The target was a ribbon-helix-helix domain-containing protein from Pseudomonadota.

Target sequence: MLKKRSVTLAGHATSVALEPEFWAVLDGIAAERNLSHAGLLVWIDQTRGRRPLASACRLLALEHAGSGSITR

Starting antibody Fv, numbered sequentially along each chain: VH: EVHLLESGGNLVQPGGSLRLSCAASGFTFSDTLMSWVRQAPGKGLEWVSGVQPDGERKDYADAVKGRFTITRDNSKNTLYLQMNSLRAEDTAIYYCAKIMFYRRSIPIDSWGQGTLVTVSS VL: DIQMTQSPSSLSASVGDRVTITCQASQDIRSNLAWYQQKPGKAPELRIYDASKLQTGVPSRFSGSGSGTDFTFTISSLQPEDIATYYCQQAFSVKATFGPGTKVDIK

Predicted starting complex, target first:
């Protein structure tokens, strides 16, 4: 159900668990930006403010998928 | 206060080698994507290379692939560029550049003063 | 790789004039564009990010607009201290690419 991935953020090991559908979108974002998986998570962590990391990850994936669906 | 200081620029002959260094302070270096950008005399800006925060993912401009190697030492807050098989067209000021993660984009937000590399016979 | 073009290559204008510089990307980069000012003998400085957001400390006479592939940088009233070369940069990918630059002079 949830898939866990680990990353080092500010020198600390951190784990994020997301549904595979969200990981698929995030992997696409990383590829198009030429970011490593870890690099994308650092980006999300640095821009999320007070939002929980997993929530910020899901919201980025949602925003990206919604953008791709809207062509007007 | 972000501070980036390049060193190692010099005059070298074609085919020679140089190693550039960039000492960084005022930010969490180990969480920051770092790049080298160069500017030939009287010309525009050209991205040369970048390295992801953990030092594993590295990317190079086509013009320097196979000749230049970017590395970082997170324990010393230092970025390096090893330049081999130098050519006249590599003559430029080389800037150390820090990427800032904004909400939508990932621009360079801080630059060092640059170090001059001159490749001439 | 994403190619960037920029127009004009140079311009001269009087103090107080409105100055407009355009930048085009070879593919859709959404709003992921930055503008840099480089004064003679100095390193470039970030002025605008996310196509339209002013960096801290940047005077309000500077503005940016656009999305997708076409972007505009404007100085509403040119000042003597604005003499510089201006570069756009696609800030979409970590493999940054820059426009060729626009040199702005006072006549």
């Amino acid at each position: 159900m949830l898939k866990k991935r680990s990353v080092t953020l500010a020198g600390h090991a951190t784990s994020v668990a997301l549904e595979p559908e969200f990981w698929a979108v995030l992997d696409g974002i990383a590829a198009e930006r030429n970011l490593s998986h870890a690099g994308l998570l650092v980006w999300i962590d640095q821009t999320r403010g007070r939002r929980p990391l997993a929530s910020a990850c899901r919201l980025l994936a949602l925003e990206h998928a919604g953008s791709g669906s809207i062509t007007r | 206060e972000v501070h980036l200081l390049e060193s190692g620029g010099n005059l070298v002959q074609p085919g020679g080698s140089l190693r550039l260094s960039c000492a960084a302070s005022g930010f969490t270096f180990s969480d920051t994507l770092m790049s080298w950008v160069r500017q030939a005399p009287g010309k525009g800006l050209e991205w040369v290379s970048g390295v992801q925060p953990d030092g594993e993912r590295k990317d190079y401009a086509d013009a320097v692939k196979g000749r230049f190697t970017i590395t970082r030492d997170n324990s010393k807050n230092t970025l390096y560029l090893q330049m081999n098989s130098l050519r006249a067209e590599d003559t430029a000021i080389y800037y150390c550049a820090k990427i800032m993660f904004y909400r939508r984009s990932i621009p360079i937000d801080s630059w060092g003063q640059g170090t001059l590399v001159t490749v001439s016979s | 790789d994403i190619q960037m073009t920029q127009s004009p290559s140079s311009l001269s204008a009087s103090v107080g004039d409105r100055v407009t510089i355009t930048c085009q990307a070879s593919q859709d980069i959404r709003s992921n564009l930055a503008w840099y000012q480089q004064k003679p003998g100095k390193a470039p400085e970030l002025r605008i990010y996310d196509a339209s957001k002013l960096q801290t400390g940047v005077p309000s006479r500077f503005s940016g607009s656009g999305s997708g592939t076409d972007f505009t940088f404007t100085i509403s009233s040119l000042q003597p201290e604005d003499i510089a070369t201006y570069y756009c940069q696609q800030a979409f990918s970590v493999k940054a690419t820059f426009g060729p630059g626009t040199k702005v002079d006072i006549k």

Nothing here was measured experimentally; the structures and binding effects are all computational predictions.

## Heavy Arg103 to Gln

The starting design served as the first baseline. Its heavy Arg103, in CDR-H3, only grazed target Trp43 and Thr47. With Gln there, the mutant ranked about the same and was not kept. Gln hydrogen-bonded to the backbone of target Thr47, apparently to little effect.

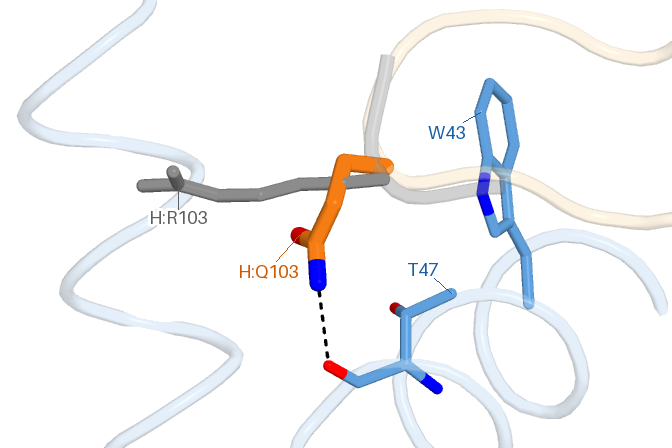
Heavy Arg103 to Gln, with the old side chain in gray, the new one in orange, and target Trp43 and Thr47 in blue. Throughout, dashed lines are the polar contacts of just the one model drawn; only those that persist from model to model count as bonds in the text.

## Heavy Phe101 to Ser

Heavy Phe101 rested against target Leu35, Val42 and Trp43. When it became Ser, the modelled interaction got much weaker. Ser touched and hydrogen-bonded to target Gln46 instead, probably a poor trade for a ring covering three hydrophobic residues.

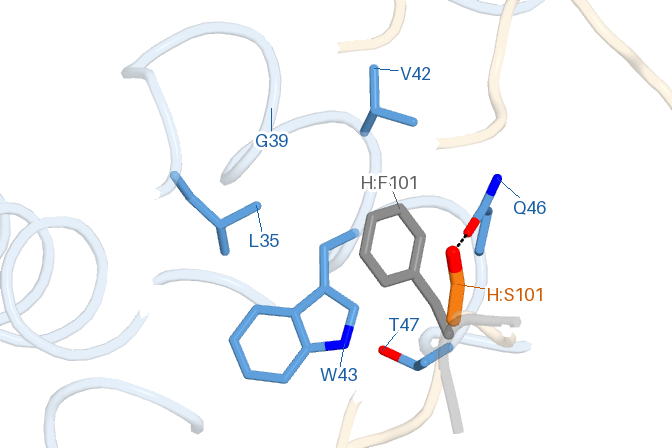
Heavy Phe101 to Ser, beside target Leu35, Val42, Trp43 and Gln46.

## Heavy Gln52 to Pro

In CDR-H2, heavy Gln52 hydrogen-bonded to the backbone of target Asn34 and lay against target Leu35 and Ser36. The Pro mutant was predicted to bind far worse. Of those contacts, only the one with Ser36 survived. Pro has no side-chain hydrogen-bonding group, which likely mattered here, and its rigidity may also have disturbed the loop.

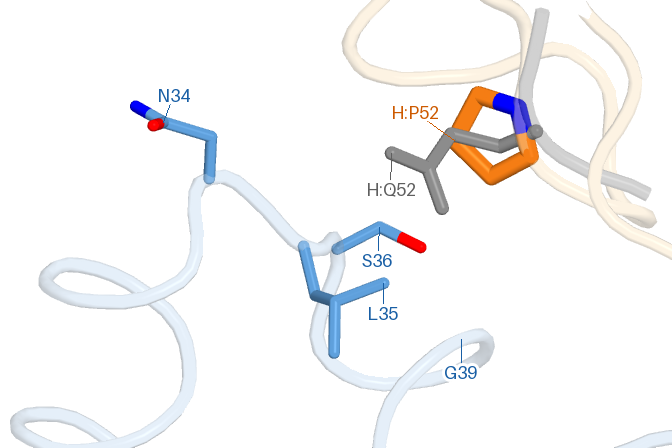
Heavy Gln52 to Pro, with target Asn34, Leu35 and Ser36.

## Heavy Arg103 to Asn

Asn was next to replace heavy Arg103, at the fringe of target Trp43 and Thr47. The ranking hardly moved. A backbone hydrogen bond to target Trp43 passed from heavy Tyr102 to the new Asn. Together with the Gln mutant, this suggested that the side chain here mattered little.

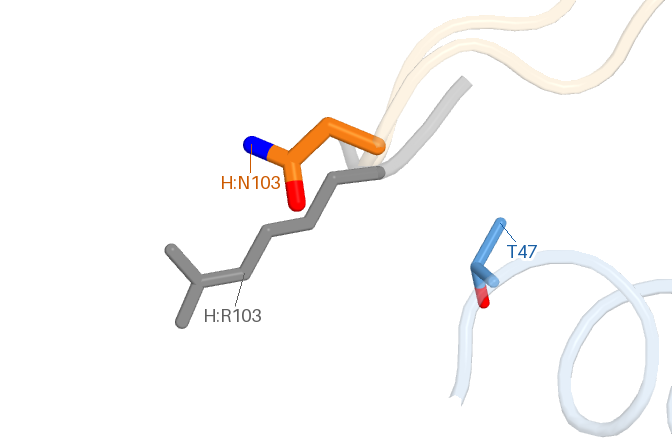
Heavy Arg103 to Asn, near target Thr47.

## Light Phe92 to Lys

Light Phe92, in CDR-L3, lay across target Glu32 and Arg33, and its backbone hydrogen-bonded to the latter. The Lys mutant was far inferior by the score. Lys kept the backbone bond and formed a salt bridge with target Glu32, but no longer packed against Arg33. An aromatic face probably suits that arginine much better than another positive charge does.

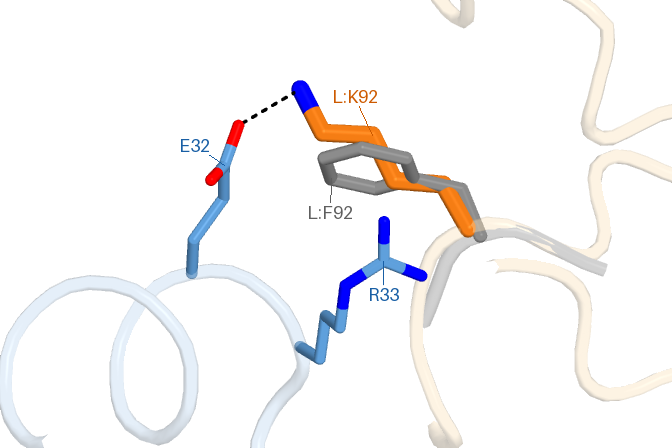
Light Phe92 to Lys, with target Glu32 and Arg33.

## Heavy Ile106 to Met

Heavy Ile106, in CDR-H3, leaned on target Trp43. Changing it to Met left predicted binding about level with the baseline. Met touched target Leu35 instead, seemingly an even exchange of hydrophobic contacts.

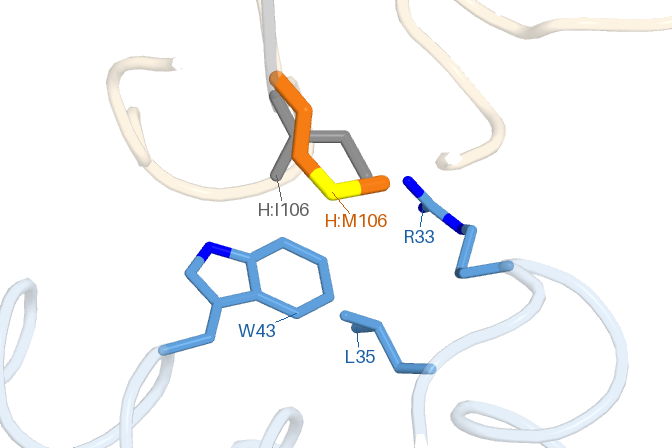
Heavy Ile106 to Met, among target Arg33, Leu35 and Trp43.

## Heavy Ile106 to Leu

Another edit put Leu where heavy Ile106 met target Trp43. The modelled interaction was essentially unchanged. Leu kept that contact, as might be expected of an equally large hydrophobic side chain.

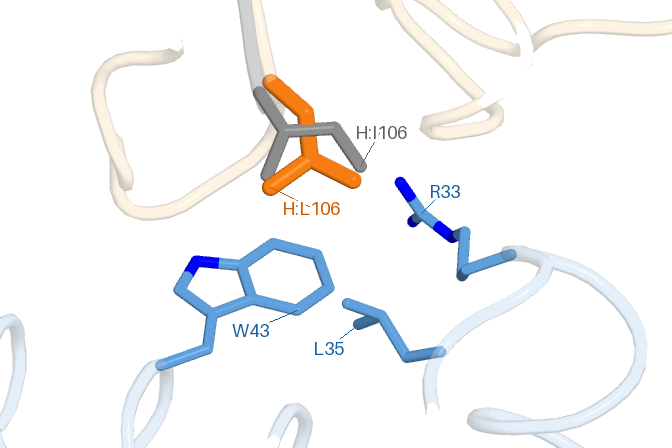
Heavy Ile106 to Leu, with target Arg33, Leu35 and Trp43.

## Heavy Asp31 to Leu

Heavy Asp31, in CDR-H1, touched target Ala10 and hydrogen-bonded to that residue's backbone, while its own backbone bonded to target Gln46. The Leu mutant ranked alongside the baseline. It kept the Gln46 bond and nestled against target Leu9, Ala10 and Val42, so added packing may have offset the lost hydrogen bond.

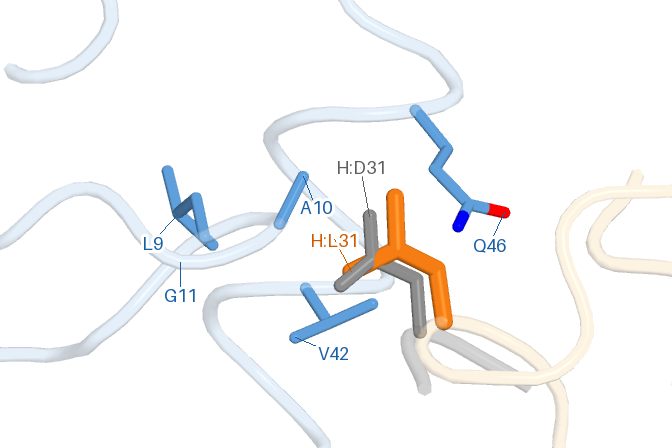
Heavy Asp31 to Leu, near target Leu9, Ala10, Val42 and Gln46.

## Light Phe92 to Trp

The ring of light Phe92, lying on target Glu32 and Arg33, was enlarged to Trp. This mutant was predicted to bind about as well as the baseline. Trp preserved the old contacts and added a hydrogen bond to the backbone of target Glu32, but the smaller ring apparently sufficed.

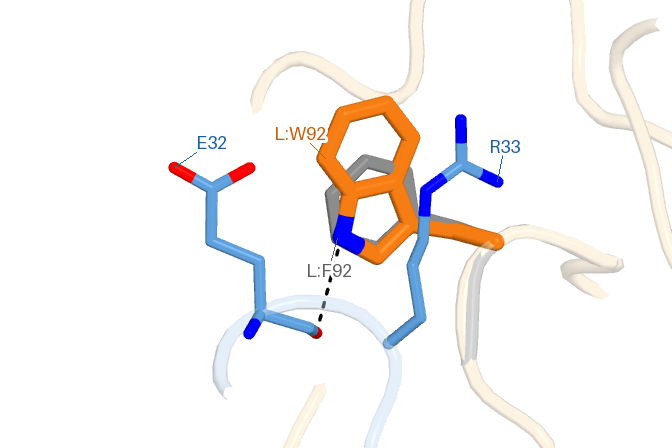
Light Phe92 to Trp, beside target Glu32 and Arg33.

## Light Phe92 to Tyr

Tyr then took the place of light Phe92 against target Glu32 and Arg33. By the score, it was roughly a tie. Tyr held the same contacts and hydrogen-bonded to Glu32, although the salt bridges from light Arg30 to target Glu32 and from heavy Arg104 to target Glu63 disappeared. Keeping a ring again seemed to be what counted.

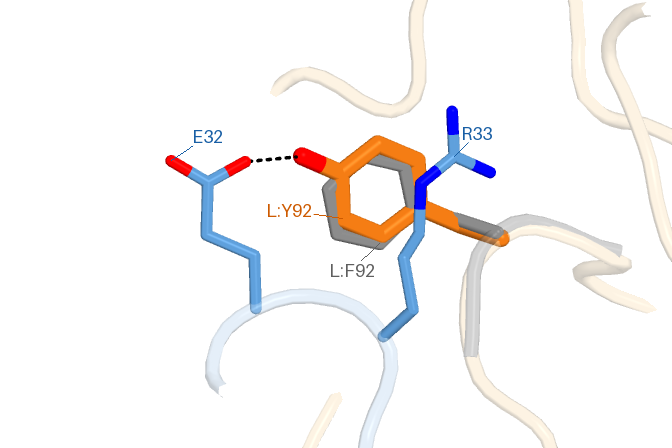
Light Phe92 to Tyr, with target Glu32 and Arg33.

## Heavy Asp59 to Gly

Heavy Asp59, in CDR-H2, made only glancing contact with target Asn34. With Gly in its place, the mutant ranked lower. Gly had no consistent contact with the target, and the contacts did not clearly explain the drop. Extra backbone flexibility was one possibility.

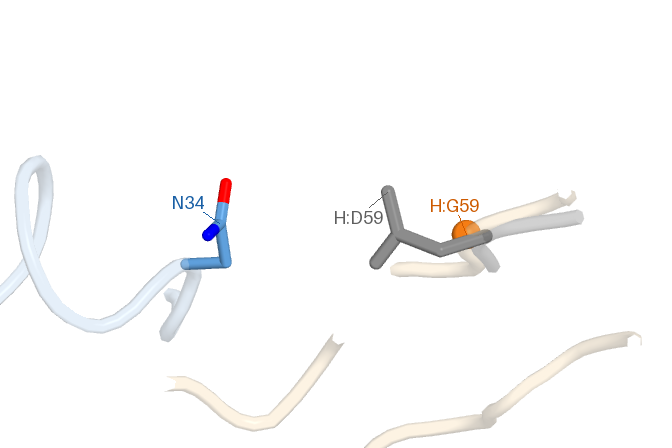
Heavy Asp59 to Gly, near target Asn34.

## Light Val94 to Asp

Light Val94 sat against target Asn34 and Leu35 and shared a backbone-to-backbone hydrogen bond with target Arg33. The edit to Asp weakened the modelled interaction. Asp retained the backbone bond and added a hydrogen bond to Asn34, but lost touch with Leu35. A charged group was probably a poor neighbor for that leucine.

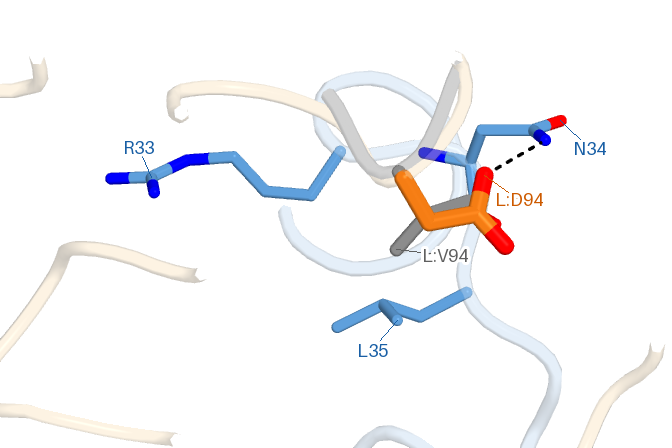
Light Val94 to Asp, alongside target Arg33, Asn34 and Leu35.

## Light Arg30 to Tyr

Light Arg30, in CDR-L1, formed a salt bridge with target Glu32 but also sat near the positive charge of target Arg33. Replacing it with Tyr made no real difference to the ranking, so the starting design remained the baseline. Tyr found no lasting target contact, and removing an attraction and a repulsion together may have evened out.

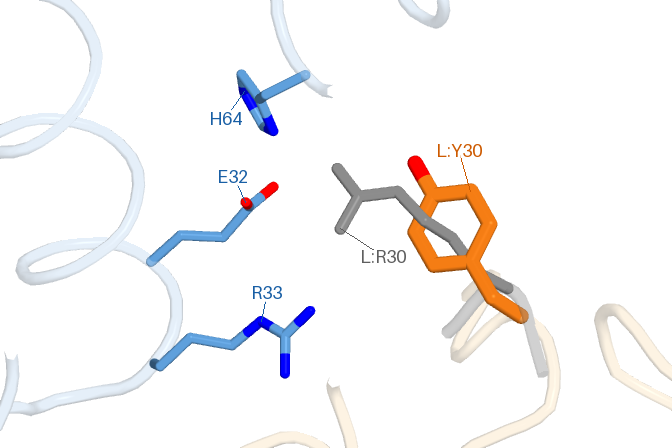
Light Arg30 to Tyr, with target Glu32, Arg33 and His64.

## Heavy Ile106 to Phe

Heavy Ile106, whose packing partner was target Trp43, was changed to Phe. The mutant was predicted to bind better and became the new baseline. The ring reached target Arg33, Leu35 and Trp43 at once, whereas Ile, Leu and Met had each engaged only Trp43 or Leu35. Spanning the patch was the likely advantage. Elsewhere, heavy Gln52 gained a hydrogen bond to the backbone of target Ser36.

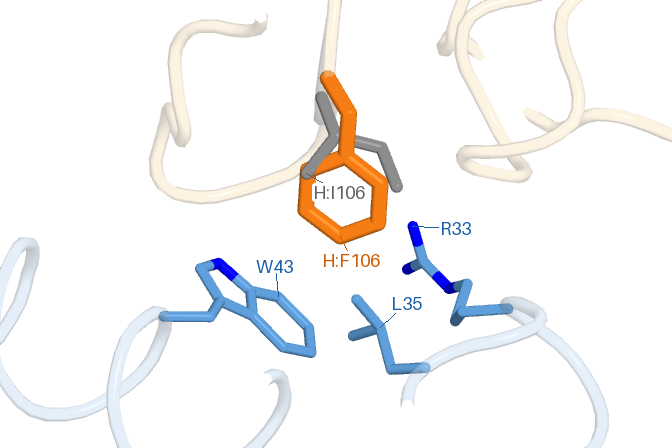
Heavy Ile106 to Phe, among target Arg33, Leu35 and Trp43.

## Heavy Asp31 to Met

With heavy Phe106 carried forward, Met replaced heavy Asp31, which contacted target Ala10 and Gln46. Predicted binding stayed about the same. Like Leu, Met gave up the hydrogen bond to Ala10, packed against target Ala10 and Val42, and kept the backbone bond to Gln46. This position seemed to accept either polar or hydrophobic contacts.

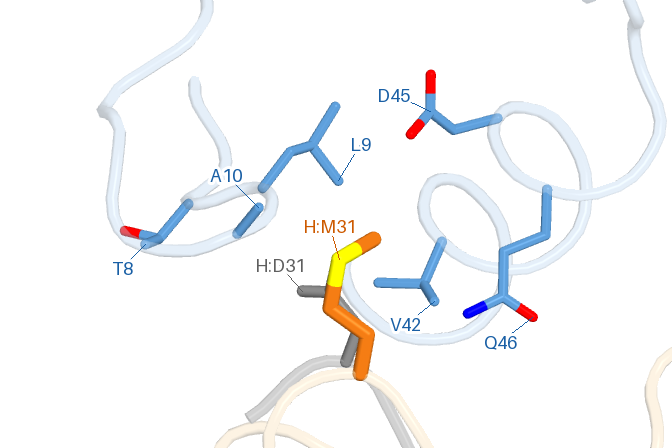
Heavy Asp31 to Met, near target Ala10, Val42 and Gln46.

## Light Phe92 to Tyr, with heavy Phe106

Light Phe92 still lay on target Glu32 and Arg33 when Tyr was tried on the new baseline. Once more the mutant ranked about level, and Phe stayed. The extra hydrogen bond to Glu32 reappeared, perhaps worth little more than the bonds to water it replaced.

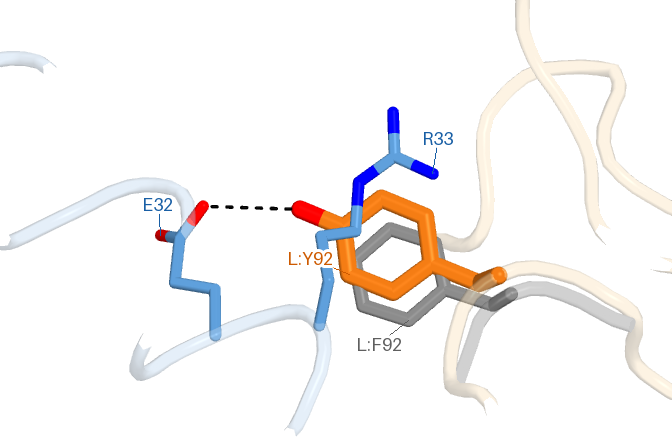
Light Phe92 to Tyr, beside target Glu32 and Arg33.

## Heavy Phe101 to Tyr

Changing heavy Phe101 to Tyr added a hydroxyl to the ring that covered target Leu35, Val42 and Trp43. The result was inferior by the score. Tyr touched target Val42, Trp43 and Gln46 but not Leu35. Phe had made the same shift in other mutants without penalty, so the likelier cause was the cost of fitting a polar group into a hydrophobic site.

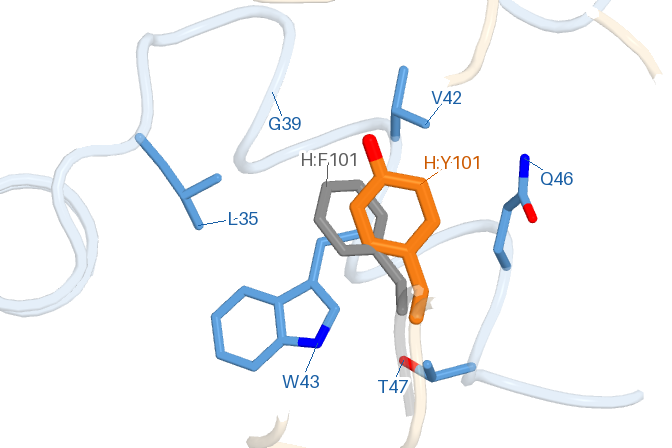
Heavy Phe101 to Tyr, with target Leu35, Val42, Trp43 and Gln46.

## Heavy Gln52 to Glu

In the baseline, heavy Gln52 touched target Leu35 and Ser36, hydrogen-bonding to the backbones of target Asn34 and Ser36 and to the Ser36 side chain. With Glu there, the modelled interaction got stronger, and the edit was kept. Glu gave up Asn34 and Leu35, held on to Ser36 and gained a hydrogen bond to the backbone of target Gly39. Its negative charge probably suited the backbone NH groups exposed where the target's loop turns into a helix. Nearby, heavy Arg57 picked up a hydrogen bond to the backbone of target Leu35.

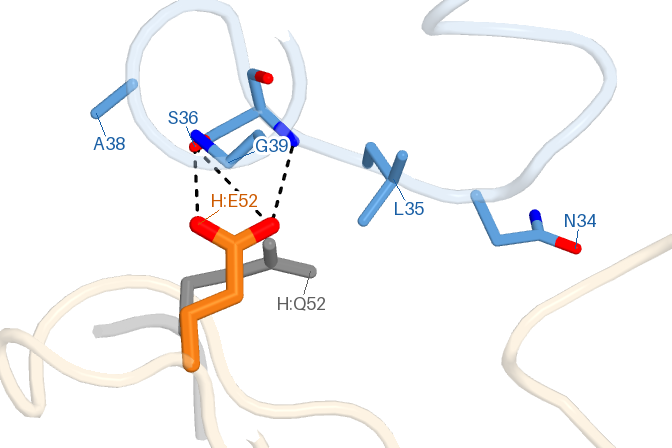
Heavy Gln52 to Glu, with target Asn34, Leu35, Ser36 and Gly39.

## The final design

The best design combined heavy Ile106 to Phe with heavy Gln52 to Glu. It ranked far higher than the start, and its interface was predicted with confidence.

Final sequence: VH: EVHLLESGGNLVQPGGSLRLSCAASGFTFSDTLMSWVRQAPGKGLEWVSGVEPDGERKDYADAVKGRFTITRDNSKNTLYLQMNSLRAEDTAIYYCAKIMFYRRSFPIDSWGQGTLVTVSS VL: DIQMTQSPSSLSASVGDRVTITCQASQDIRSNLAWYQQKPGKAPELRIYDASKLQTGVPSRFSGSGSGTDFTFTISSLQPEDIATYYCQQAFSVKATFGPGTKVDIK

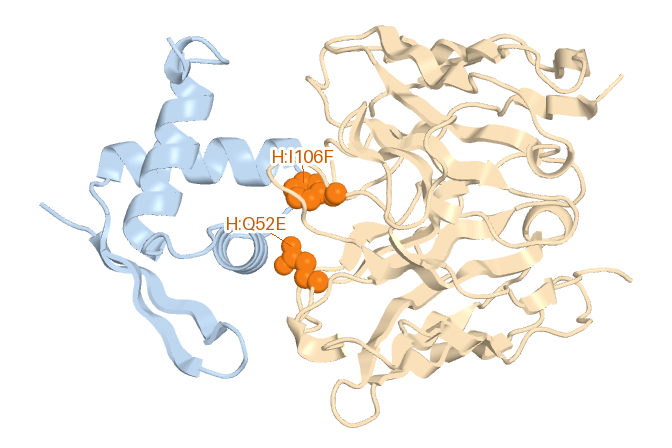
The whole final complex, with the target in pale blue, the binder in pale orange and the side chains that differ from the start as orange spheres.

## What this target wants from a binder

The predictions favored hydrophobic rings over the patch formed by target Leu35, Val42 and Trp43. Phe was the best residue tried at both heavy 101 and heavy 106. Beside that patch, target Ser36 and Gly39 were best served by a hydrogen-bond acceptor at heavy 52, with Glu ahead of Gln.

On the light chain, the predictions favored an aromatic residue at 92 against target Glu32 and Arg33, with Phe, Tyr and Trp about equal, and nonpolar Val over Asp at 94 against target Asn34 and Leu35. Heavy 31, heavy 103 and light 30 tolerated the replacements tried but gained nothing from them.

The choices to avoid, by these predictions, were Ser or Tyr at heavy 101, Pro at heavy 52, Gly at heavy 59, Lys at light 92 and Asp at light 94. At heavy 101, light 92 and light 94, a new hydrogen bond or salt bridge did not appear to make up for lost packing.